User: How can a small helical protein grip a surface where greasy side chains lie among acidic ones that are costly to pull out of water? The target is a putative ICC phosphoesterase from Halobacteriaceae.

Target sequence: MDPFQDVVVTNRAVSLPSQDTLVLADLHLGRVRSSRVELPLGEQADLMDRIDGLLETYQPSEVVVAGDLIHSFDTLSITVQDAVDTLTRTVTTTGATLTVTTGNHDGLLDHHDSIDPVPAAQFGDTVVLHGHERPTIDADRYIIGHEHPAIRIEGVRHPCTLACPDQLDGAAVLVLPAFSRVASGTIVNGQTAADTMSPLLTGLDRCRPIVSTADGPLEFPPLGELRPHL

Starting minibinder: MSEAKREYVEALLRAFHWAAFGDPGLAAFGDPETMLAALEDAYRDYLASTGLSPEEQERRLAEKRRFFRSLIGLPESR

The predicted pose of the binder on its target:
Amino acid sequence: MDPFQDVVVTNRAVSLPSQDTLVLADLHLGRVRSSRVELPLGEQADLMDRIDGLLETYQPSEVVVAGDLIHSFDTLSITVQDAVDTLTRTVTTTGATLTVTTGNHDGLLDHHDSIDPVPAAQFGDTVVLHGHERPTIDADRYIIGHEHPAIRIEGVRHPCTLACPDQLDGAAVLVLPAFSRVASGTIVNGQTAADTMSPLLTGLDRCRPIVSTADGPLEFPPLGELRPHL
Amino acid sequence: MSEAKREYVEALLRAFHWAAFGDPGLAAFGDPETMLAALEDAYRDYLASTGLSPEEQERRLAEKRRFFRSLIGLPESR
């Protein structure tokens, strides 16, 4: 049985229609402050426009951010607080619940009135977490961020979702790309599990990259078979 | 990314996807020559958007055509 049969990969996110849940990761709100770019370049508007589209299309009852909602460790600026408030309001006005799992950049969220991050979120036999640490909840399937995967084809980085069967303790792992378009992504073309950061990933050769396109997702063969073509 | 570049990048991505599976029955284009033509057209449109001279565009297209044919599994025309 394909452990990812029920997953809909879309626009750097995934929908679980049977759980009425939308999962995205690594929004990195506030990233403009930590980059060399002086102008915000419309990143916040881009993020919210794409989230609005996903909410309209999938109308989920649950929205989960798999860690790294914010980018900076230094200060929860008024601009970042406003962005978090806007996201929360956008999601909750559709009737959905917003859940944020703890990432390695989200420590300041403990001081935000509307967000109380949790270590992980469970939906059926699936657990969603950031993936920077070993999970404390045993599950048949995990959905994580953290790795920011991309494949490179002819010099172009394609952020991708990795569908990885038989990982930590035999569990299936779905790895989301960063939702933020300013995150360049980590090229997985030549990587092995030893090159990854997440303890959930024990072998990349069986991971299938899935790239979202205007005409829908393209699911590639496992990396072990794909590499000679790259 | 310009719209022309995006369309070329996605056309190339679809060609790689087809090549990686090696199953022409999954191709929306029907046959390899049709896929090649669509890919070349997308690349030509992209080159036109770059501001490169017509001579440079033709040079890049000629070189890239050899790569596209190899990717799709078609023999060199010469």

Expert: The binder starts by laying helix 1 across that surface, with Leu13, Phe16, His17 and Phe21 against a patch that includes target Ile153, Leu218 and Phe220. Throughout, residues numbered up to 78 are the binder's, and higher ones are the target's. All structures and binding effects here come from a model, with nothing measured.

User: What do Leu13Gln, His17Asp and Phe21Asn do?

Expert: Predicted affinity falls sharply, and no reliable pose emerges. All three original side chains touch Phe220, so the polar replacements probably cover it poorly, though their separate effects are unknown.

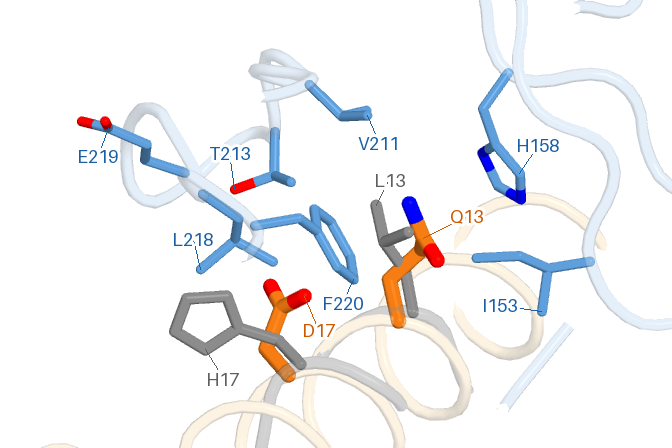
Leu13Gln and His17Asp near Leu218 and Phe220, with old side chains gray, new ones orange and target residues blue. Here and below, any dashes link polar atoms that lie close in one sampled model; the discussion ignores those that don't recur across predictions.

User: What about Arg14His, Ala19Met and Leu71Ile?

Expert: Predicted affinity rises, making this the running best. Position 14 trades a salt bridge with Asp215 for packing on Leu218. Met19 reaches Pro221 and His229, where alanine only grazes the histidine, while Ile71 in helix 3 makes little contact. Added nonpolar coverage may help, but contacts also shift elsewhere: Lys5 and Tyr8 gain hydrogen bonds to Glu154, and Glu10 loses its bond to Ala214.

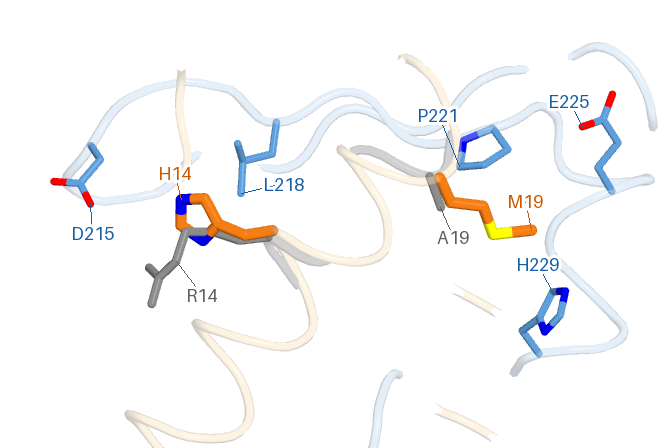
Ala19Met and Arg14His with Asp215, Leu218, Pro221 and His229.

User: And adding Leu12Phe, Met19Thr and Ala20Leu?

Expert: This design is less likely to bind, by the model. Phe12 keeps leucine's partners, Ile153 and Glu154, and Leu20 adds His229. Thr19 loses both Pro221 and His229, suggesting that methionine's reach matters.

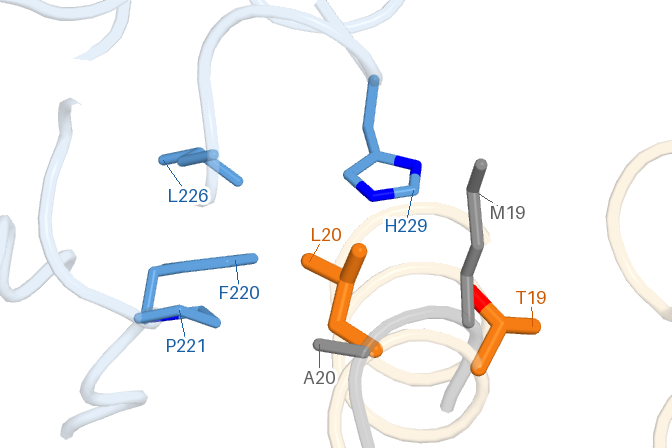
Ala20Leu and Met19Thr near Phe220, Pro221 and His229.

User: How do Leu12Gly and His14Tyr fare?

Expert: The model finds binding far less likely and cannot place the binder with confidence. Glycine removes the side chain lying against Ile153 and Glu154 and may loosen helix 1. Tyrosine might also fit poorly beside Leu218.

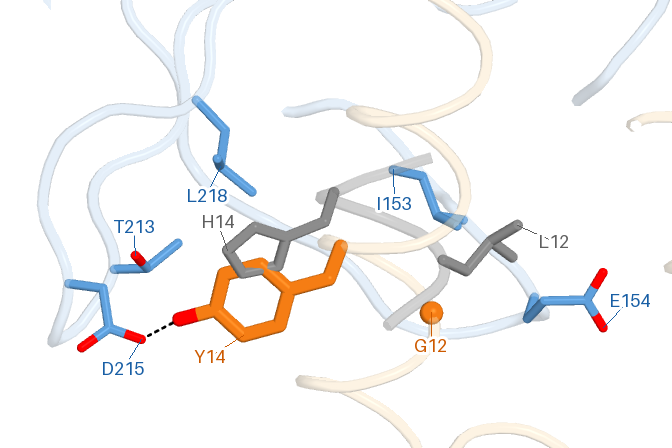
His14Tyr and Leu12Gly with Ile153, Glu154 and Leu218.

User: What happens with Leu12Asn, Phe16Gln and Phe67Trp?

Expert: Predicted affinity drops steeply, leaving no dependable pose. In the running best, Phe16 nestles among Ile153, Phe220, Leu226, His229 and Leu230. Amides at 12 and 16 probably suit such nonpolar neighbors badly, and the larger ring at 67 may contribute.

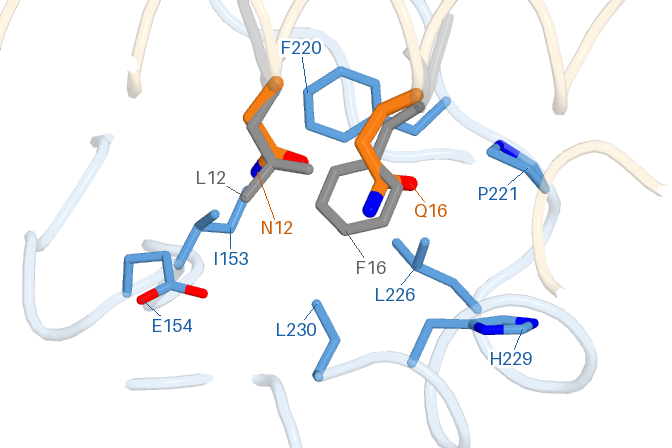
Phe16Gln and Leu12Asn among Ile153, Phe220, Leu226 and Leu230.

User: And Phe67Gly with Ile72Leu?

Expert: By the model, binding becomes more likely, and both helix 3 mutations join the running best. Gly67 gives up most of the ring's contact with His229, and neither residue at 72 steadily touches the target. The contacts do not explain the gain.

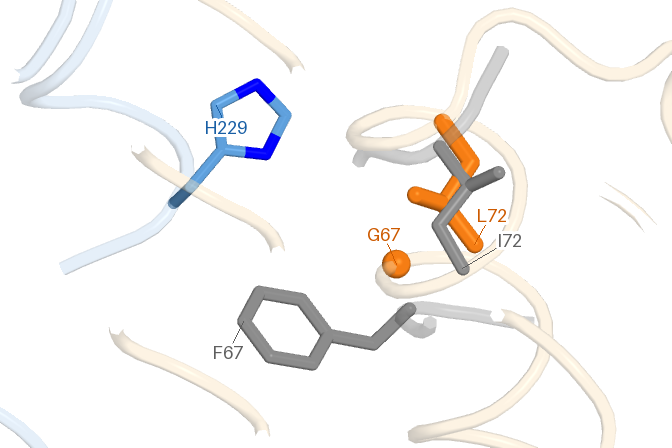
Phe67Gly and Ile72Leu with His229.

User: What comes of Lys5Phe and Ser70Glu?

Expert: Predicted affinity holds about level, so the running best stays. Position 5 exchanges a hydrogen bond to the Glu154 backbone for contact with Val156, perhaps an even trade. Position 70 only brushes His229 either way.

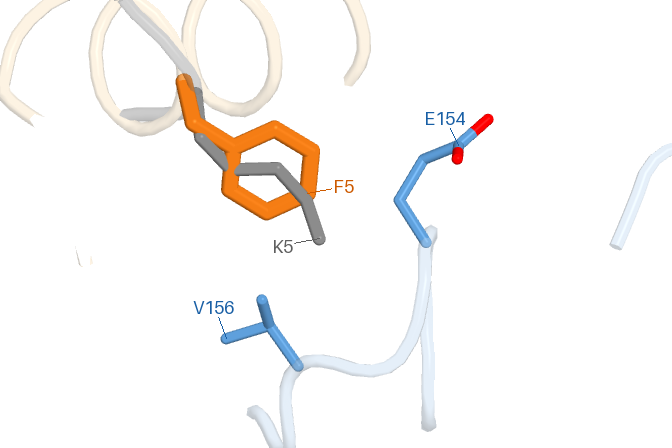
Lys5Phe beside Glu154 and Val156.

User: How about Leu12His and Met19His?

Expert: There is a large fall in predicted affinity, and the pose is uncertain. Polar, rigid rings may be poor substitutes for leucine against Ile153 and flexible methionine against Pro221.

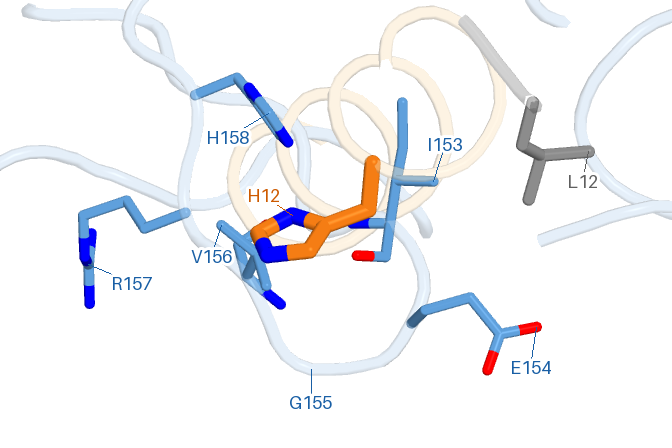
Leu12His near Ile153, Glu154 and Val156.

User: What do Lys5Tyr, Val9Ser and Leu12Glu give?

Expert: The design is much less likely to bind, by the model, and has no trustworthy pose. Glu12 would put a negative charge where leucine meets Glu154, a plausible repulsion. Val9 has only glancing contacts to lose, while Lys5 has its hydrogen bond at stake.

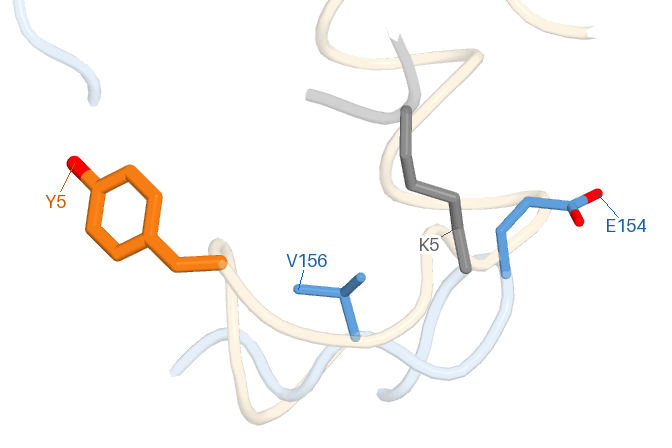
Lys5Tyr with Glu154 and Val156.

User: And Glu7Arg, Phe21Val, Ala28Arg and Ala38Val?

Expert: Predicted affinity rises, and all four enter the running best. Arg28, in a loop, forms a salt bridge with Asp215 where alanine has no steady contact. Val21 largely withdraws from Glu219, which His17 now leans against, and positions 7 and 38 stay off the target. The new charge pair is a likely contributor, though it is not isolated.

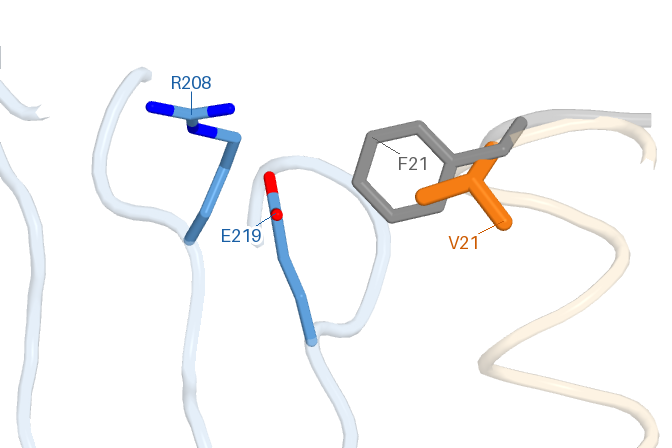
Phe21Val near Arg208 and Glu219.

User: What follows from Val9Leu, Leu12Met and Met19Asn?

Expert: Predicted affinity falls a long way. Leu9 settles on Val156, but Met12 loses Ile153, and Asn19 loses Pro221 and most contact with His229. The hydrogen bonds from Lys5 and Tyr8 to Glu154 also vanish, suggesting that the helix sits differently.

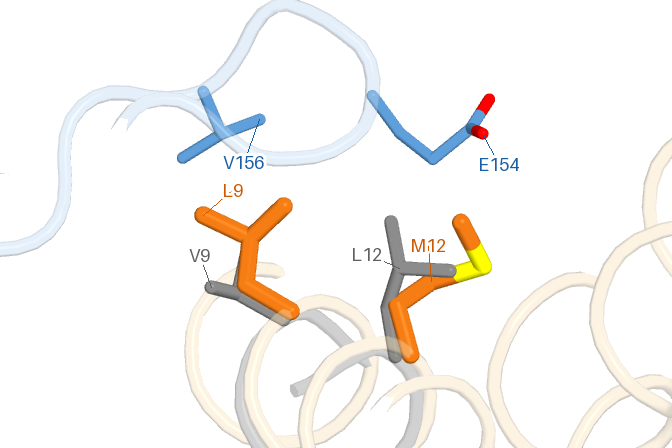
Val9Leu and Leu12Met beside Glu154 and Val156.

User: What about Lys5Tyr with Gly67Phe?

Expert: Binding is about as likely as before, by the model, and neither is kept. Tyr5 preserves the bond to the Glu154 backbone, and Phe67 regains His229. Restoring this ring has no evident cost here, which cautions against crediting glycine for the earlier gain.

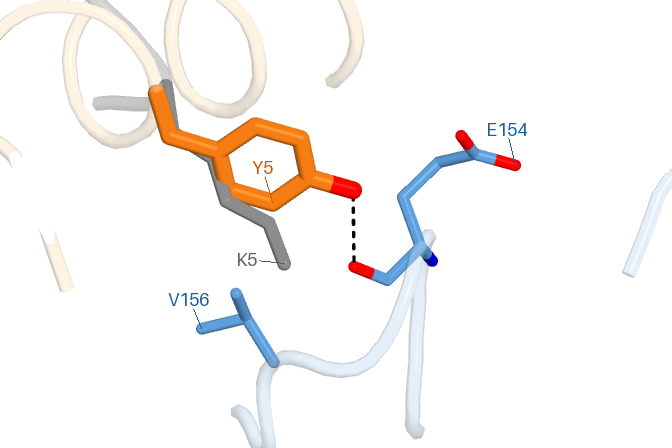
Lys5Tyr next to Glu154 and Val156.

User: And Lys5Tyr and Gly67Phe together with Val9Ile?

Expert: Predicted affinity is essentially unchanged, and the running best stands. Ile9 rests on Val156 and Phe67 on Glu154 and His229, but Leu13 loses Ile153 and Phe16 loses Leu230. Gains at the edge may offset losses in the center.

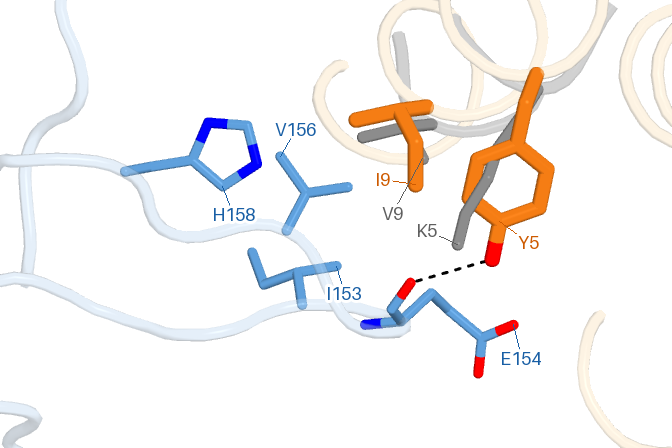
Val9Ile and Lys5Tyr near Glu154, Val156 and His158.

User: How do Met1Ile, Leu13Glu and Ala20Ile turn out?

Expert: The model makes binding far less likely. Glu13 hydrogen-bonds to His158 and still meets Phe220, but loses Ile153. Burying a carboxylate probably costs more than that bond repays. Ile1 keeps Val156, while Ile20 adds Glu219 to alanine's partners, Phe220 and Pro221.

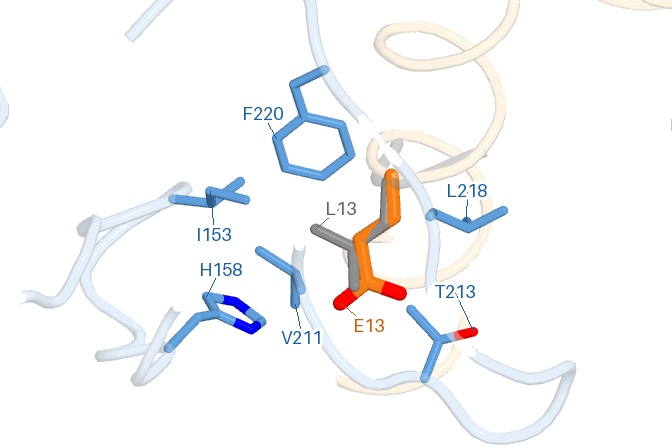
Leu13Glu among Ile153, His158 and Phe220.

User: What of Val9Ala, Leu12Gln, Phe16Tyr and Arg28Leu?

Expert: Predicted affinity falls heavily. Tyr16 bonds to Glu154 and leaves Phe220, Leu226, His229 and Leu230, perhaps because its hydroxyl needs a polar partner. Ala9 meets Val156, but Gln12 loses Ile153 and Leu28 cannot form the salt bridge to Asp215, so several causes are possible.

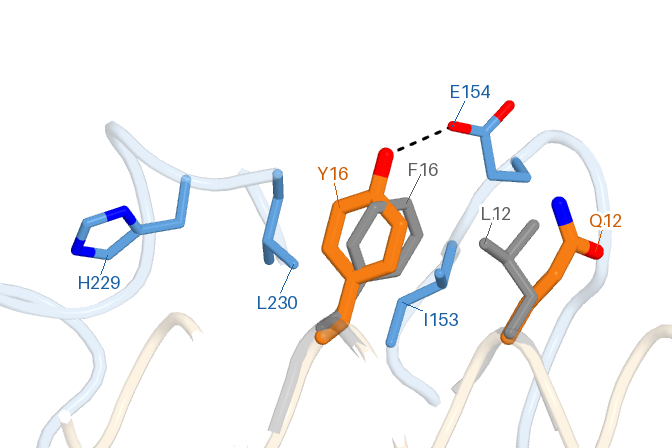
Phe16Tyr and Leu12Gln with Ile153, Glu154, His229 and Leu230.

User: And Leu13Phe, His14Ile and Ala20Lys?

Expert: Predicted affinity falls. Phe13 extends to Val211 and Thr213, while Ile14 nearly lets go of Leu218. Lys20 pairs with Glu219 but approaches positively charged Arg208, and His17 loses its packing against Glu219. Repulsion and lost packing may outweigh the additions.

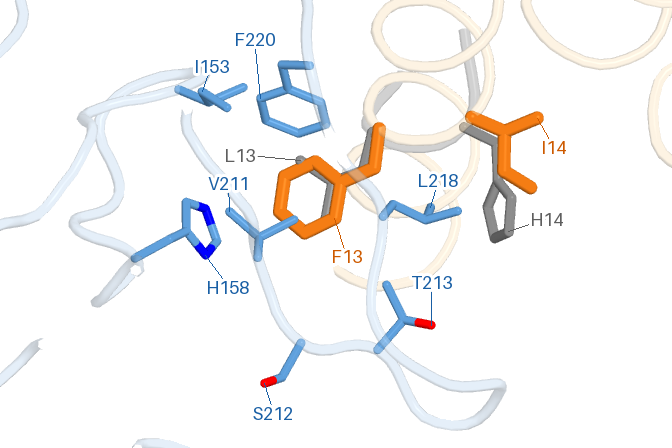
Leu13Phe and His14Ile near Val211, Thr213 and Leu218.

User: What happens with Phe16Tyr, Lys64Ala and Ile71Phe?

Expert: This design is far less likely to bind, by the model. Tyr16 again bonds to Glu154 and abandons Phe220, Leu226 and Leu230, strengthening the suspicion about its hydroxyl. However, helix 3 also loses the Lys64 salt bridge to Glu154 and the contact Ile71 now makes with His229.

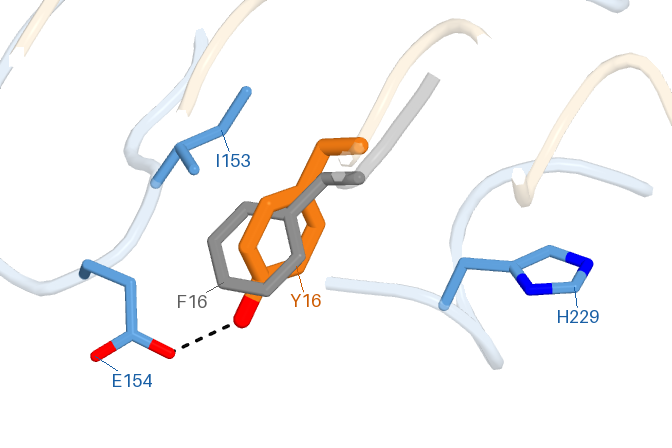
Phe16Tyr with Ile153, Glu154 and His229.

User: How about Lys5Arg, His17Tyr, Lys64Arg and Gly67Phe?

Expert: Predicted affinity drops sharply. Tyr17 gains Phe220 but lacks histidine's hydrogen bond to the Glu219 backbone. Arg64 retains the salt bridge and Phe67 touches Glu154, yet positions 5 and 8 lose their bonds to that residue, and Leu12 loses Ile153. These losses together may explain the drop.

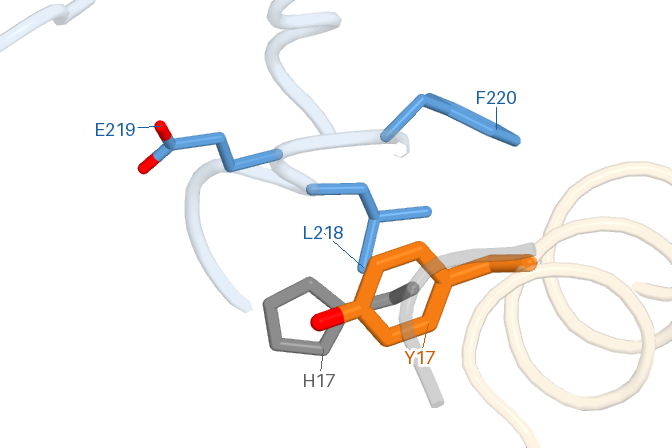
His17Tyr beside Leu218, Glu219 and Phe220.

User: Which design is best overall?

Expert: It is the one carrying Glu7Arg, Arg14His, Ala19Met, Phe21Val, Ala28Arg, Ala38Val, Phe67Gly, Leu71Ile and Ile72Leu. By the model, it is far more likely to bind than the start, and its interface is confidently placed.

Final sequence: MSEAKRRYVEALLHAFHWMAVGDPGLARFGDPETMLAVLEDAYRDYLASTGLSPEEQERRLAEKRRGFRSILGLPESR

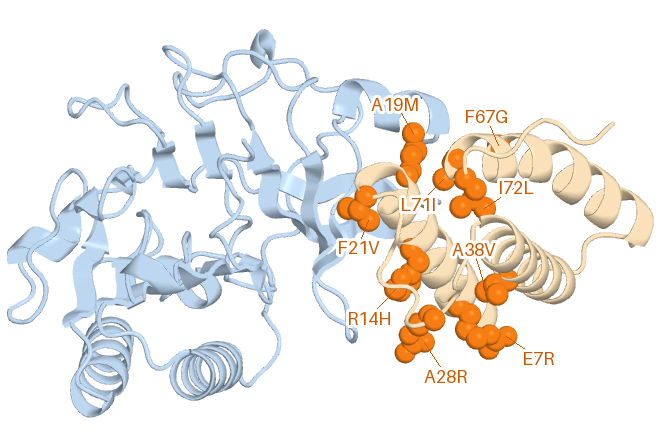
The final complex, with the target pale blue, the binder pale orange and side chains that differ from the start as orange spheres.

User: What does this target want from a binder?

Expert: The predictions favor a nonpolar face on helix 1: leucines at 12 and 13 against Ile153, phenylalanine at 16 among Phe220, Leu226 and Leu230, a long methionine at 19 over Pro221 and His229, and a small alanine at 20. Around it, they favor His14 on Leu218, His17 bonded to the Glu219 backbone, Lys5, Tyr8 and Lys64 engaging Glu154, and Arg28 paired with Asp215. Positions 5, 9 and 67 tolerate some variation.

Because the mutations come in groups, these preferences are inferences. The predictions argue against replacing Leu12, even with another nonpolar residue, against polar or charged groups at 13, 16 and 19, and against enlarging 20 or giving up the hydrogen bond at 17. They favor keeping the center greasy and meeting the target's acids at the rim.